# Edits to a Three-Helix Minibinder Against a Coiled-Coil Protein

The target was ciliary-associated calcium-binding coiled-coil protein 1, isoform X3, from marmot (the sequence may be one domain of it).

Target sequence: METSLGTTPVGSTPEAEKDTELQEHEKILSSDFLSMDQITDLLKENVDGIQEKMGTFLNFRHLQTCLKEGILLDYYVSGFLWAKGMEFSITQYSKFMTLLDMLLHNLRTLHMSLEDSIKWLGEVMAEIGPTRSQKNEEQNVFNIEQANAIIDYLKISLFQHYRLYEFLFFSTREEIVIGTEQKLL

Starting binder sequence: ISRRRLSAEISNRLYRRIIRGSGDEEAVAYAKSEALRQADDNEGDPDPVVQDLVVEFYELAAQ

Modelled complex:
Amino acid sequence: METSLGTTPVGSTPEAEKDTELQEHEKILSSDFLSMDQITDLLKENVDGIQEKMGTFLNFRHLQTCLKEGILLDYYVSGFLWAKGMEFSITQYSKFMTLLDMLLHNLRTLHMSLEDSIKWLGEVMAEIGPTRSQKNEEQNVFNIEQANAIIDYLKISLFQHYRLYEFLFFSTREEIVIGTEQKLL
Amino acid sequence: ISRRRLSAEISNRLYRRIIRGSGDEEAVAYAKSEALRQADDNEGDPDPVVQDLVVEFYELAAQ
Repeated sequence: METSLGTTPVGSTPEAEKDTELQEHEKILSSDFLSMDQITDLLKENVDGIQEKMGTFLNFRHLQTCLKEGILLDYYVSGFLWAKGMEFSITQYSKFMTLLDMLLHNLRTLHMSLEDSIKWLGEVMAEIGPTRSQKNEEQNVFNIEQANAIIDYLKISLFQHYRLYEFLFFSTREEIVIGTEQKLL
Repeated sequence: ISRRRLSAEISNRLYRRIIRGSGDEEAVAYAKSEALRQADDNEGDPDPVVQDLVVEFYELAAQ
């Protein structure tokens, strides 16, 4: 006789593979684009002071002559000011600003398409939003209203203008230089 | 602040920096073309935000 009561685990472990996916999205939970001290310093400033300190924190040294730096600074400052209007906590500021940085990294470095960037955002927000998949250690960073507001903000701030961002940050636009509307034959 | 007003403020800031601040004729031309394309994508009923951007572009270019 086998101990036939070895009715081991009847679908006992929920979706272990989902835990692996969660780990890949944990970068937002475990990394800080801006430190808590930097966020605190920014919160003491008016709009002009926020622009000035953000530029310093991000090491932008050519704001007067570099269009890309100006666009990036506007992107981060606008996001910070929006988060301030949402009255985010210090931790929520930190995670939101990290999200903004990851979206730009996906575009600039990984050349992620608009469609894939939107899908990526939806997956990330589902993992850090109101869903409590592991109750002994995990806390929701954003409630559902905040998560929806973040997605809506990114639609108007980044996704609506995604082609402009692609044009400005892709180095492969040499085809435009060698001829207007030139077909590559 | 309403979603429509926020969208207009963000769009205006982005396009103005390209048109006004860069001296990059290629980026300026692309931005103008993109604004017109977005107007067409609104199903022929121009978004007031896009219309405001086009007016802003011509006013800036006239200076």

The structures and the binding outcomes described here were all computed, not measured, and could be wrong.

## The loop after helix 1, and the middle of helix 1

Candidate 1 carried two edits to the binder: Ser22 to Leu, in the loop between helices 1 and 2, and Arg37 to Glu, on helix 2. Ser22 had rested against the target's Leu67. Arg37 had lain against the target's Arg163, a residue of the same charge. The pair is expected to be a much weaker binder than the starting design, which remained the best design so far. The model could not place the edited binder reliably, so there were no new contacts to read. Reversing the charge at 37 should have eased the repulsion from Arg163, yet no benefit appeared, and the two edits cannot be judged separately.

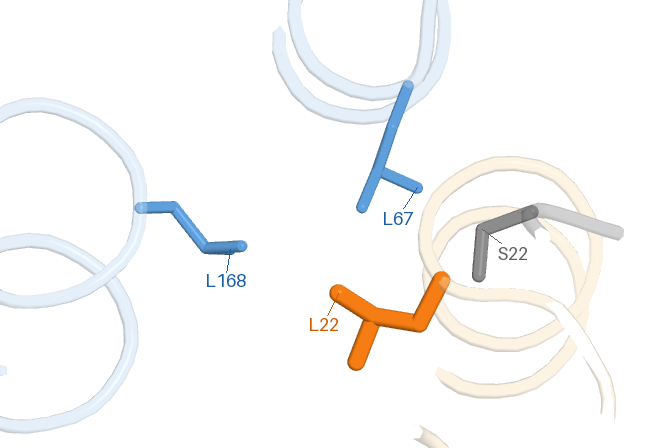
Ser22 to Leu laid onto the earlier design's pose, with the old side chain in gray, the new one in orange and the target's Leu67 and Leu168 in blue. Here and below, any dashes link polar atoms that lie close in one sampled model; only those that persist from model to model count as bonds in the text.

Candidate 2 made one edit, Ile10 to Asn, on the binder's helix 1. Ile10 had sat against the target's Tyr153, Ile156 and Ser157. With Asn there, the design is expected to be a much weaker binder, and the starting design was kept. No dependable pose came out of the prediction. A likely reason is that Asn, being polar, was a poor partner for the largely greasy surface that Ile10 had covered.

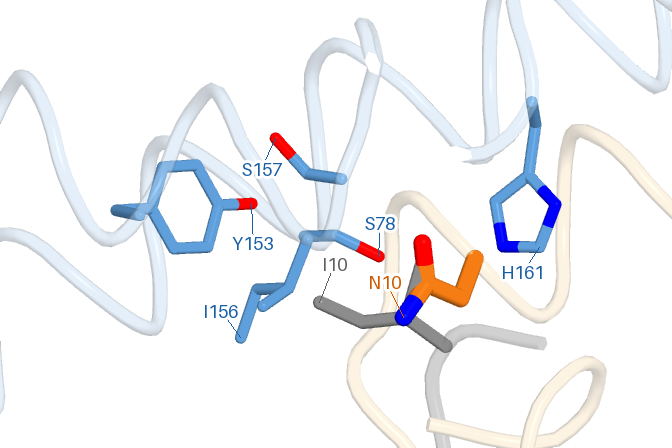
Ile10 to Asn laid onto the earlier design's pose, near the target's Ser78, Tyr153, Ile156, Ser157 and His161.

Candidate 3 tested Tyr15 to Gly, also on helix 1. The binder's Tyr15 had lain against the target's Leu164. Much weaker binding is expected from this edit, and it was not carried forward. Again the predicted complex was too uncertain to yield contacts. Gly has no side chain to replace the lost ring, which probably left Leu164 less well covered.

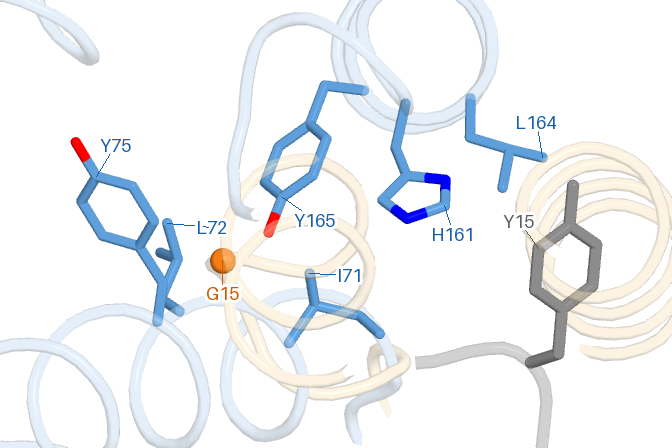
Tyr15 to Gly laid onto the earlier design's pose, near the target's Ile71, Leu72, Tyr75, His161, Leu164 and Tyr165.

## The start of helix 1, and Arg17

Candidate 4 joined Ser7 to Asp, on helix 1, with Arg37 to Lys, on helix 2. In the best design so far, the binder's Ser7 touched the target's Ile156, while Arg37 lay beside the target's Arg163. The double edit is expected to be a much weaker binder, so neither change was kept. The binder's position became unclear in the model. Lys kept the positive charge next to Arg163, so that repulsion was probably not relieved, but the result belongs to the pair.

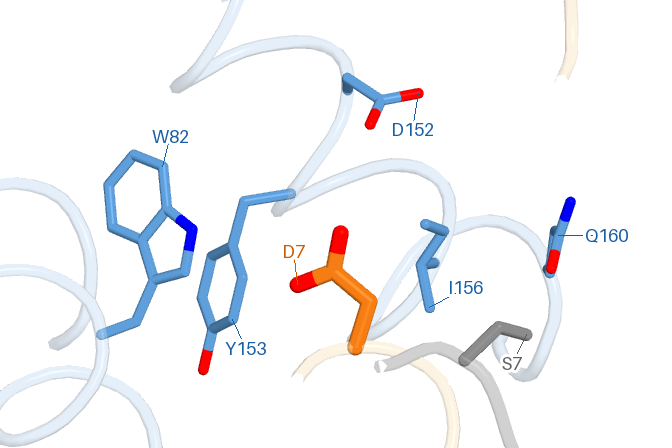
Ser7 to Asp, near the target's Trp82, Asp152, Tyr153, Ile156 and Gln160.

Candidate 5 combined Leu6 to Val, on helix 1, with Glu26 to Pro, on helix 2. The binder's Leu6 had rested on the target's Tyr153 and Ile156, and its Glu26 on the target's Phe167. This candidate, too, is expected to be a much weaker binder, and the starting design stayed in place. No trustworthy arrangement of the two proteins was found. Pro tends to disrupt helices, so it is a plausible culprit, though the smaller Val may have contributed and nothing here separates them.

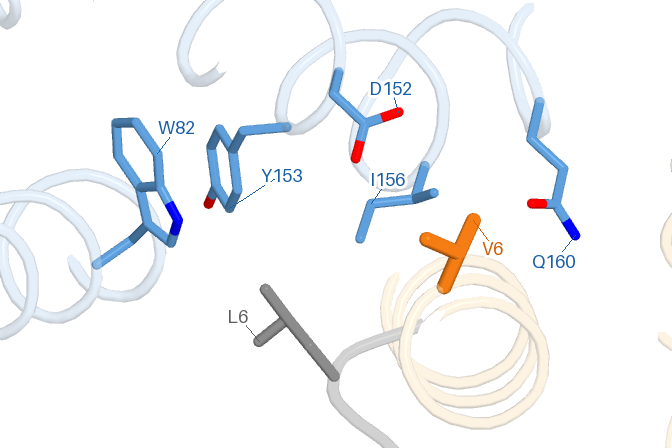
Leu6 to Val laid onto the earlier design's pose, near the target's Trp82, Asp152, Tyr153, Ile156 and Gln160.

Candidate 6 changed Arg17 to Phe, on helix 1. This Arg had several roles: it lay along the target's Leu67, Gly70 and Ile71, its side chain hydrogen-bonded to the backbone of Gly70, and it formed a salt bridge with Asp74. The Phe version is expected to be a much weaker binder and was dropped. The model gave no firm pose for it. Phe is greasy enough for Leu67 and Ile71 but carries no charge to answer Asp74, which probably mattered.

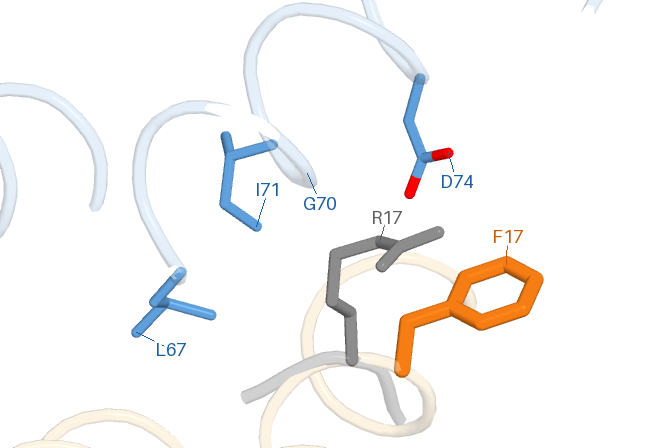
Arg17 to Phe laid onto the earlier design's pose, near the target's Leu67, Gly70, Ile71 and Asp74.

## Helix 1 around position 18, and two outlying sites

Candidate 7 replaced Ile18 with Phe, near the end of helix 1. The binder's Ile18 had packed among the target's Ile71, Leu164 and Leu168. The edited design is expected to be a stronger binder, and Ile18 to Phe was carried forward as part of the best design so far. Phe18 kept Ile71 and Leu164, gave up Leu168, and reached Leu67 and Phe167. Elsewhere on the binder, Leu14 met the target's Tyr165, Ala27 met Phe167, and the side chain of Tyr30 hydrogen-bonded to the backbone of Arg163; Arg17 let go of Leu67. The larger aromatic side chain probably filled this greasy area better.

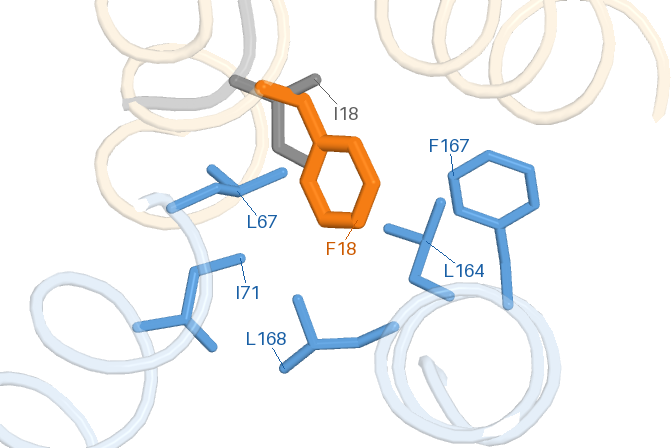
Ile18 to Phe, near the target's Leu67, Ile71, Leu164, Phe167 and Leu168.

Candidate 8 edited Arg3 to Leu, close to the start of helix 1. The binder's Arg3 had formed a salt bridge with the target's Asp152. Binding is expected to be about the same, so the design with Phe18 was retained unchanged. Leu3 turned to the target's Ile156 instead. A greasy contact may have roughly made up for the lost charge pairing.

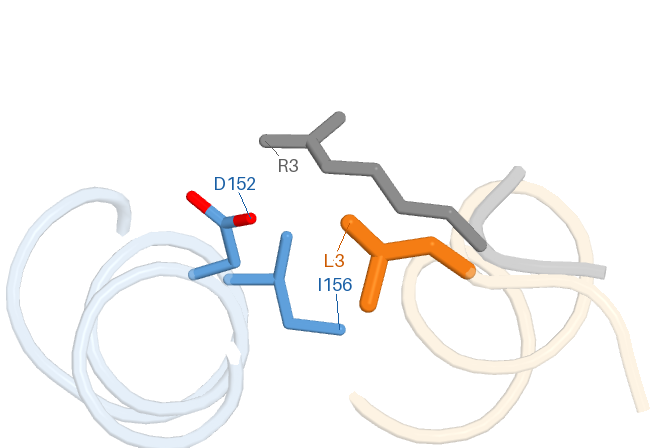
Arg3 to Leu, near the target's Asp152 and Ile156.

Candidate 9 returned to Arg17, this time changing it to Ser. In the best design so far, Arg17 lay against the target's Gly70 and Ile71 and kept its salt bridge with Asp74. Ser17 is expected to make a much weaker binder, and Arg17 stayed. The prediction lost its certainty about where the binder sat. Like Phe, Ser has no charge to pair with Asp74, and it is also much shorter than Arg.

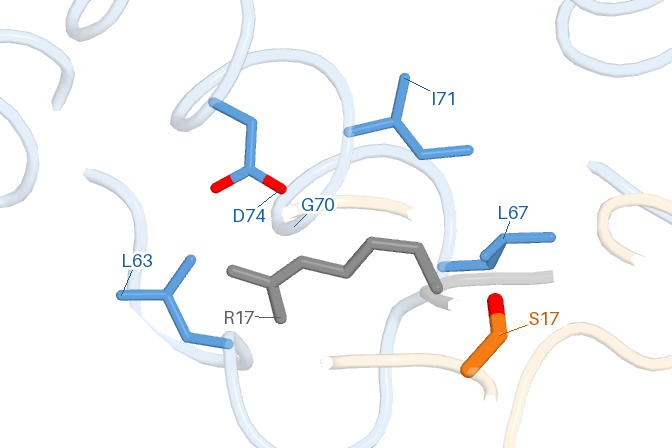
Arg17 to Ser laid onto the earlier design's pose, near the target's Leu63, Leu67, Gly70, Ile71 and Asp74.

Candidate 10 changed Ala61 to Val, on the binder's helix 3, where Ala61 made no lasting contact with the target. The edit is expected to leave binding essentially unchanged, and it was not adopted. Val61 met nothing on the target either, which fits a position away from the interface.

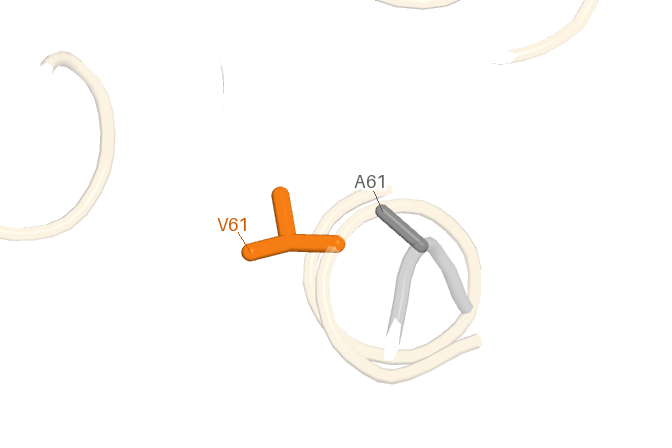
Ala61 to Val, with no target residue close enough to be drawn.

## The center of helix 1 and its neighbor on helix 2

Candidate 11 paired Leu14 to Ile, on helix 1, with Glu34 to Asp, on helix 2. The binder's Leu14 had touched the target's Ile71, His161, Leu164 and Tyr165; its Glu34 had lain against Arg163 and Leu164. Together the edits are expected to give a stronger binder, and both were carried forward into the best design so far. Yet Ile14 kept only His161, and Asp34 made little more than a passing contact with that same residue. Other binder residues shifted: Tyr15 gained His161, and Arg17 added contact with Asp74 and a side-chain hydrogen bond to the backbone of Gly70. Arg13 lost Asp74, Phe18 lost Phe167 and Ser22 lost Leu67. The firmer hold of Arg17 may have helped, but the contacts do not settle the matter, nor do they divide the credit.

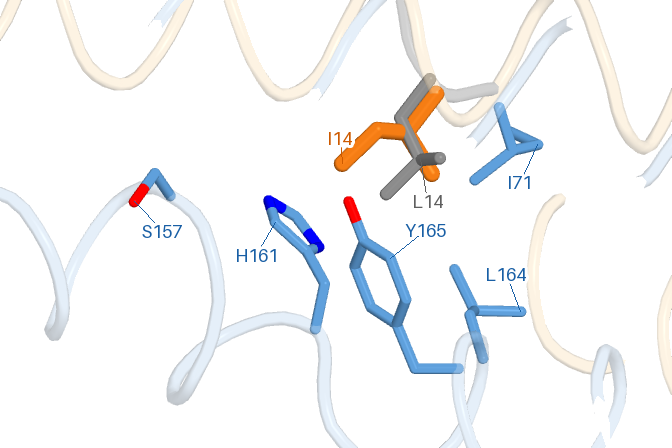
Leu14 to Ile, near the target's Ile71, Ser157, His161, Leu164 and Tyr165.

Candidate 12 changed Gly21 to His, at the end of helix 1, where Gly21 had no steady contact with the target. Despite that, the design is expected to be a much weaker binder, and Gly21 was kept. His21 did touch the target's Cys66 and Leu67, and the binder's Arg13, Phe18 and Asp34 gained contacts with Asp74, Phe167 and Leu164. Against this, Arg3 came away from Asp152 and Glu26 lost a salt bridge with Arg163. These changes do not clearly explain so large a drop.

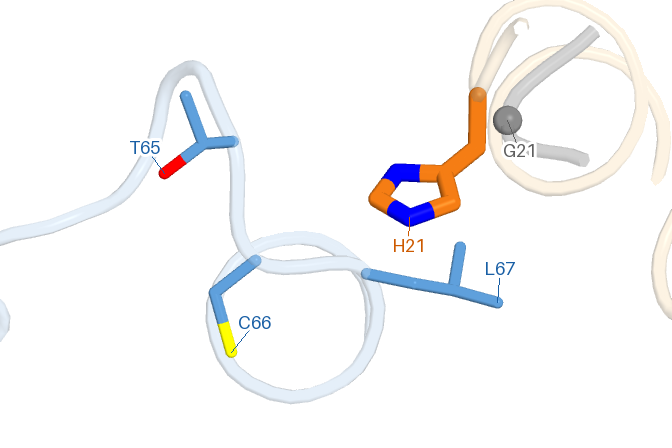
Gly21 to His, near the target's Thr65, Cys66 and Leu67.

Candidate 13 edited Tyr15 to Trp. By now the binder's Tyr15 touched both His161 and Leu164 of the target. The Trp version is expected to be a much weaker binder, so Tyr15 remained. No pose could be trusted. Trp is aromatic too, so ring character alone was evidently not enough; its greater bulk may not have fitted.

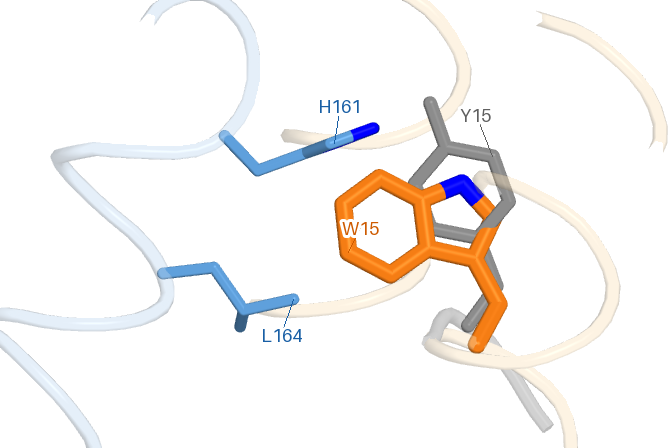
Tyr15 to Trp, near the target's His161 and Leu164.

## Helix 2 away from the target, and helix 1 again

Candidate 14 changed Asn42 to Ala, on a part of helix 2 without steady target contact. Binding is expected to be much as before, and the edit was left out. Ala42 made no lasting contact either, consistent with a site that has little direct say in binding.

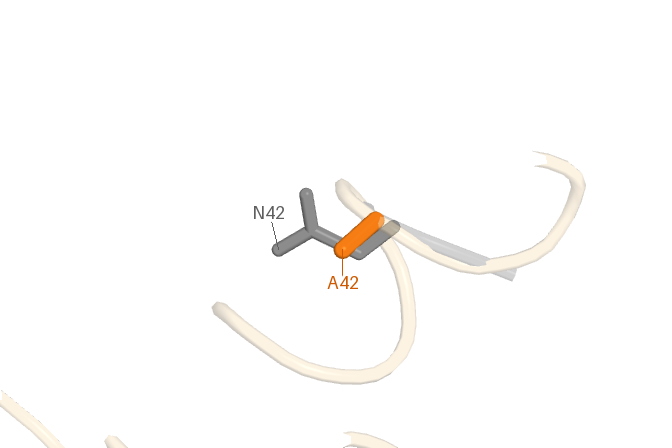
Asn42 to Ala, with no target residue close enough to be drawn.

Candidate 15 combined Ser7 to Asp with Ile14 to Leu, both on helix 1. The binder's Ser7 touched the target's Ile156 and hydrogen-bonded to Gln160, while Ile14 touched His161. The pair is expected to bind about as well as the best design so far, which was left as it stood. Asp7 kept both of Ser7's contacts, Leu14 regained Ile71, Leu164 and Tyr165, and Arg37 formed a hydrogen bond to Gln160. The extra contacts brought no predicted gain, perhaps because Ile and Leu are similar in size and greasiness.

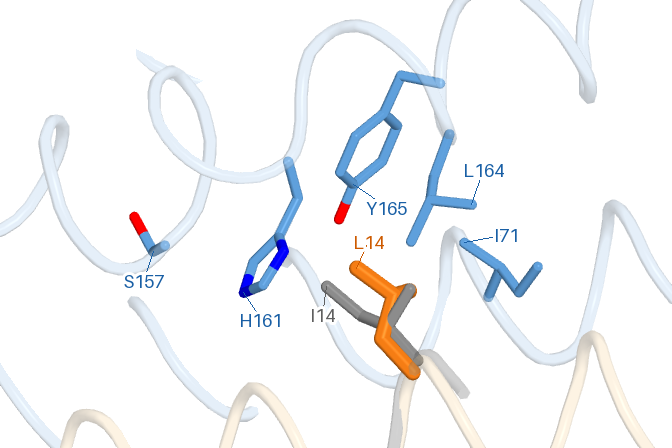
Ile14 to Leu, near the target's Ile71, Ser157, His161, Leu164 and Tyr165.

The overall best was candidate 11, which differs from the start by Ile18 to Phe, Leu14 to Ile and Glu34 to Asp. It is expected to be a much stronger binder than the starting design.

Best binder sequence: ISRRRLSAEISNRIYRRFIRGSGDEEAVAYAKSDALRQADDNEGDPDPVVQDLVVEFYELAAQ

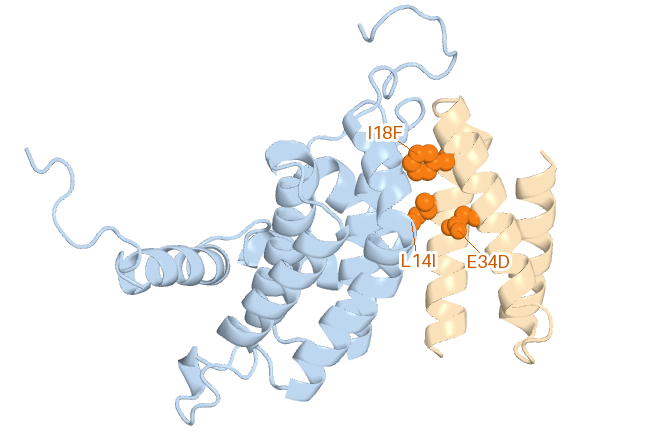
The whole complex, with the target in pale blue, the binder in pale orange and the side chains that differ from the start as orange spheres.

## What this target wants from a binder

The predictions favor a helix 1 that presents greasy side chains with one well-placed positive charge among them. Position 10 calls for a greasy residue such as Ile against Tyr153 and Ile156; polar Asn should be avoided. Position 18 favors Phe over Ile, beside Leu67, Ile71 and Leu164. Position 15 favors Tyr, since both Gly and Trp fared badly. Position 17 needs Arg to pair with Asp74; neither greasy Phe nor small, polar Ser replaced it.

Other positions seem more forgiving. Leu did as well as Arg at position 3. Position 14 appears to accept Leu or Ile, and position 7 Ser or Asp, although the evidence comes from paired edits. Asp34 belongs to the best design, but its own share is unknown.

Gly21 is best left alone, even though it hardly meets the target. Pro at position 26 is a risk, and changes at 6, 22 and 37 call for caution, because each was tried only alongside another edit. Positions 42 and 61 lie away from the target, and the changes tried there are expected to matter little.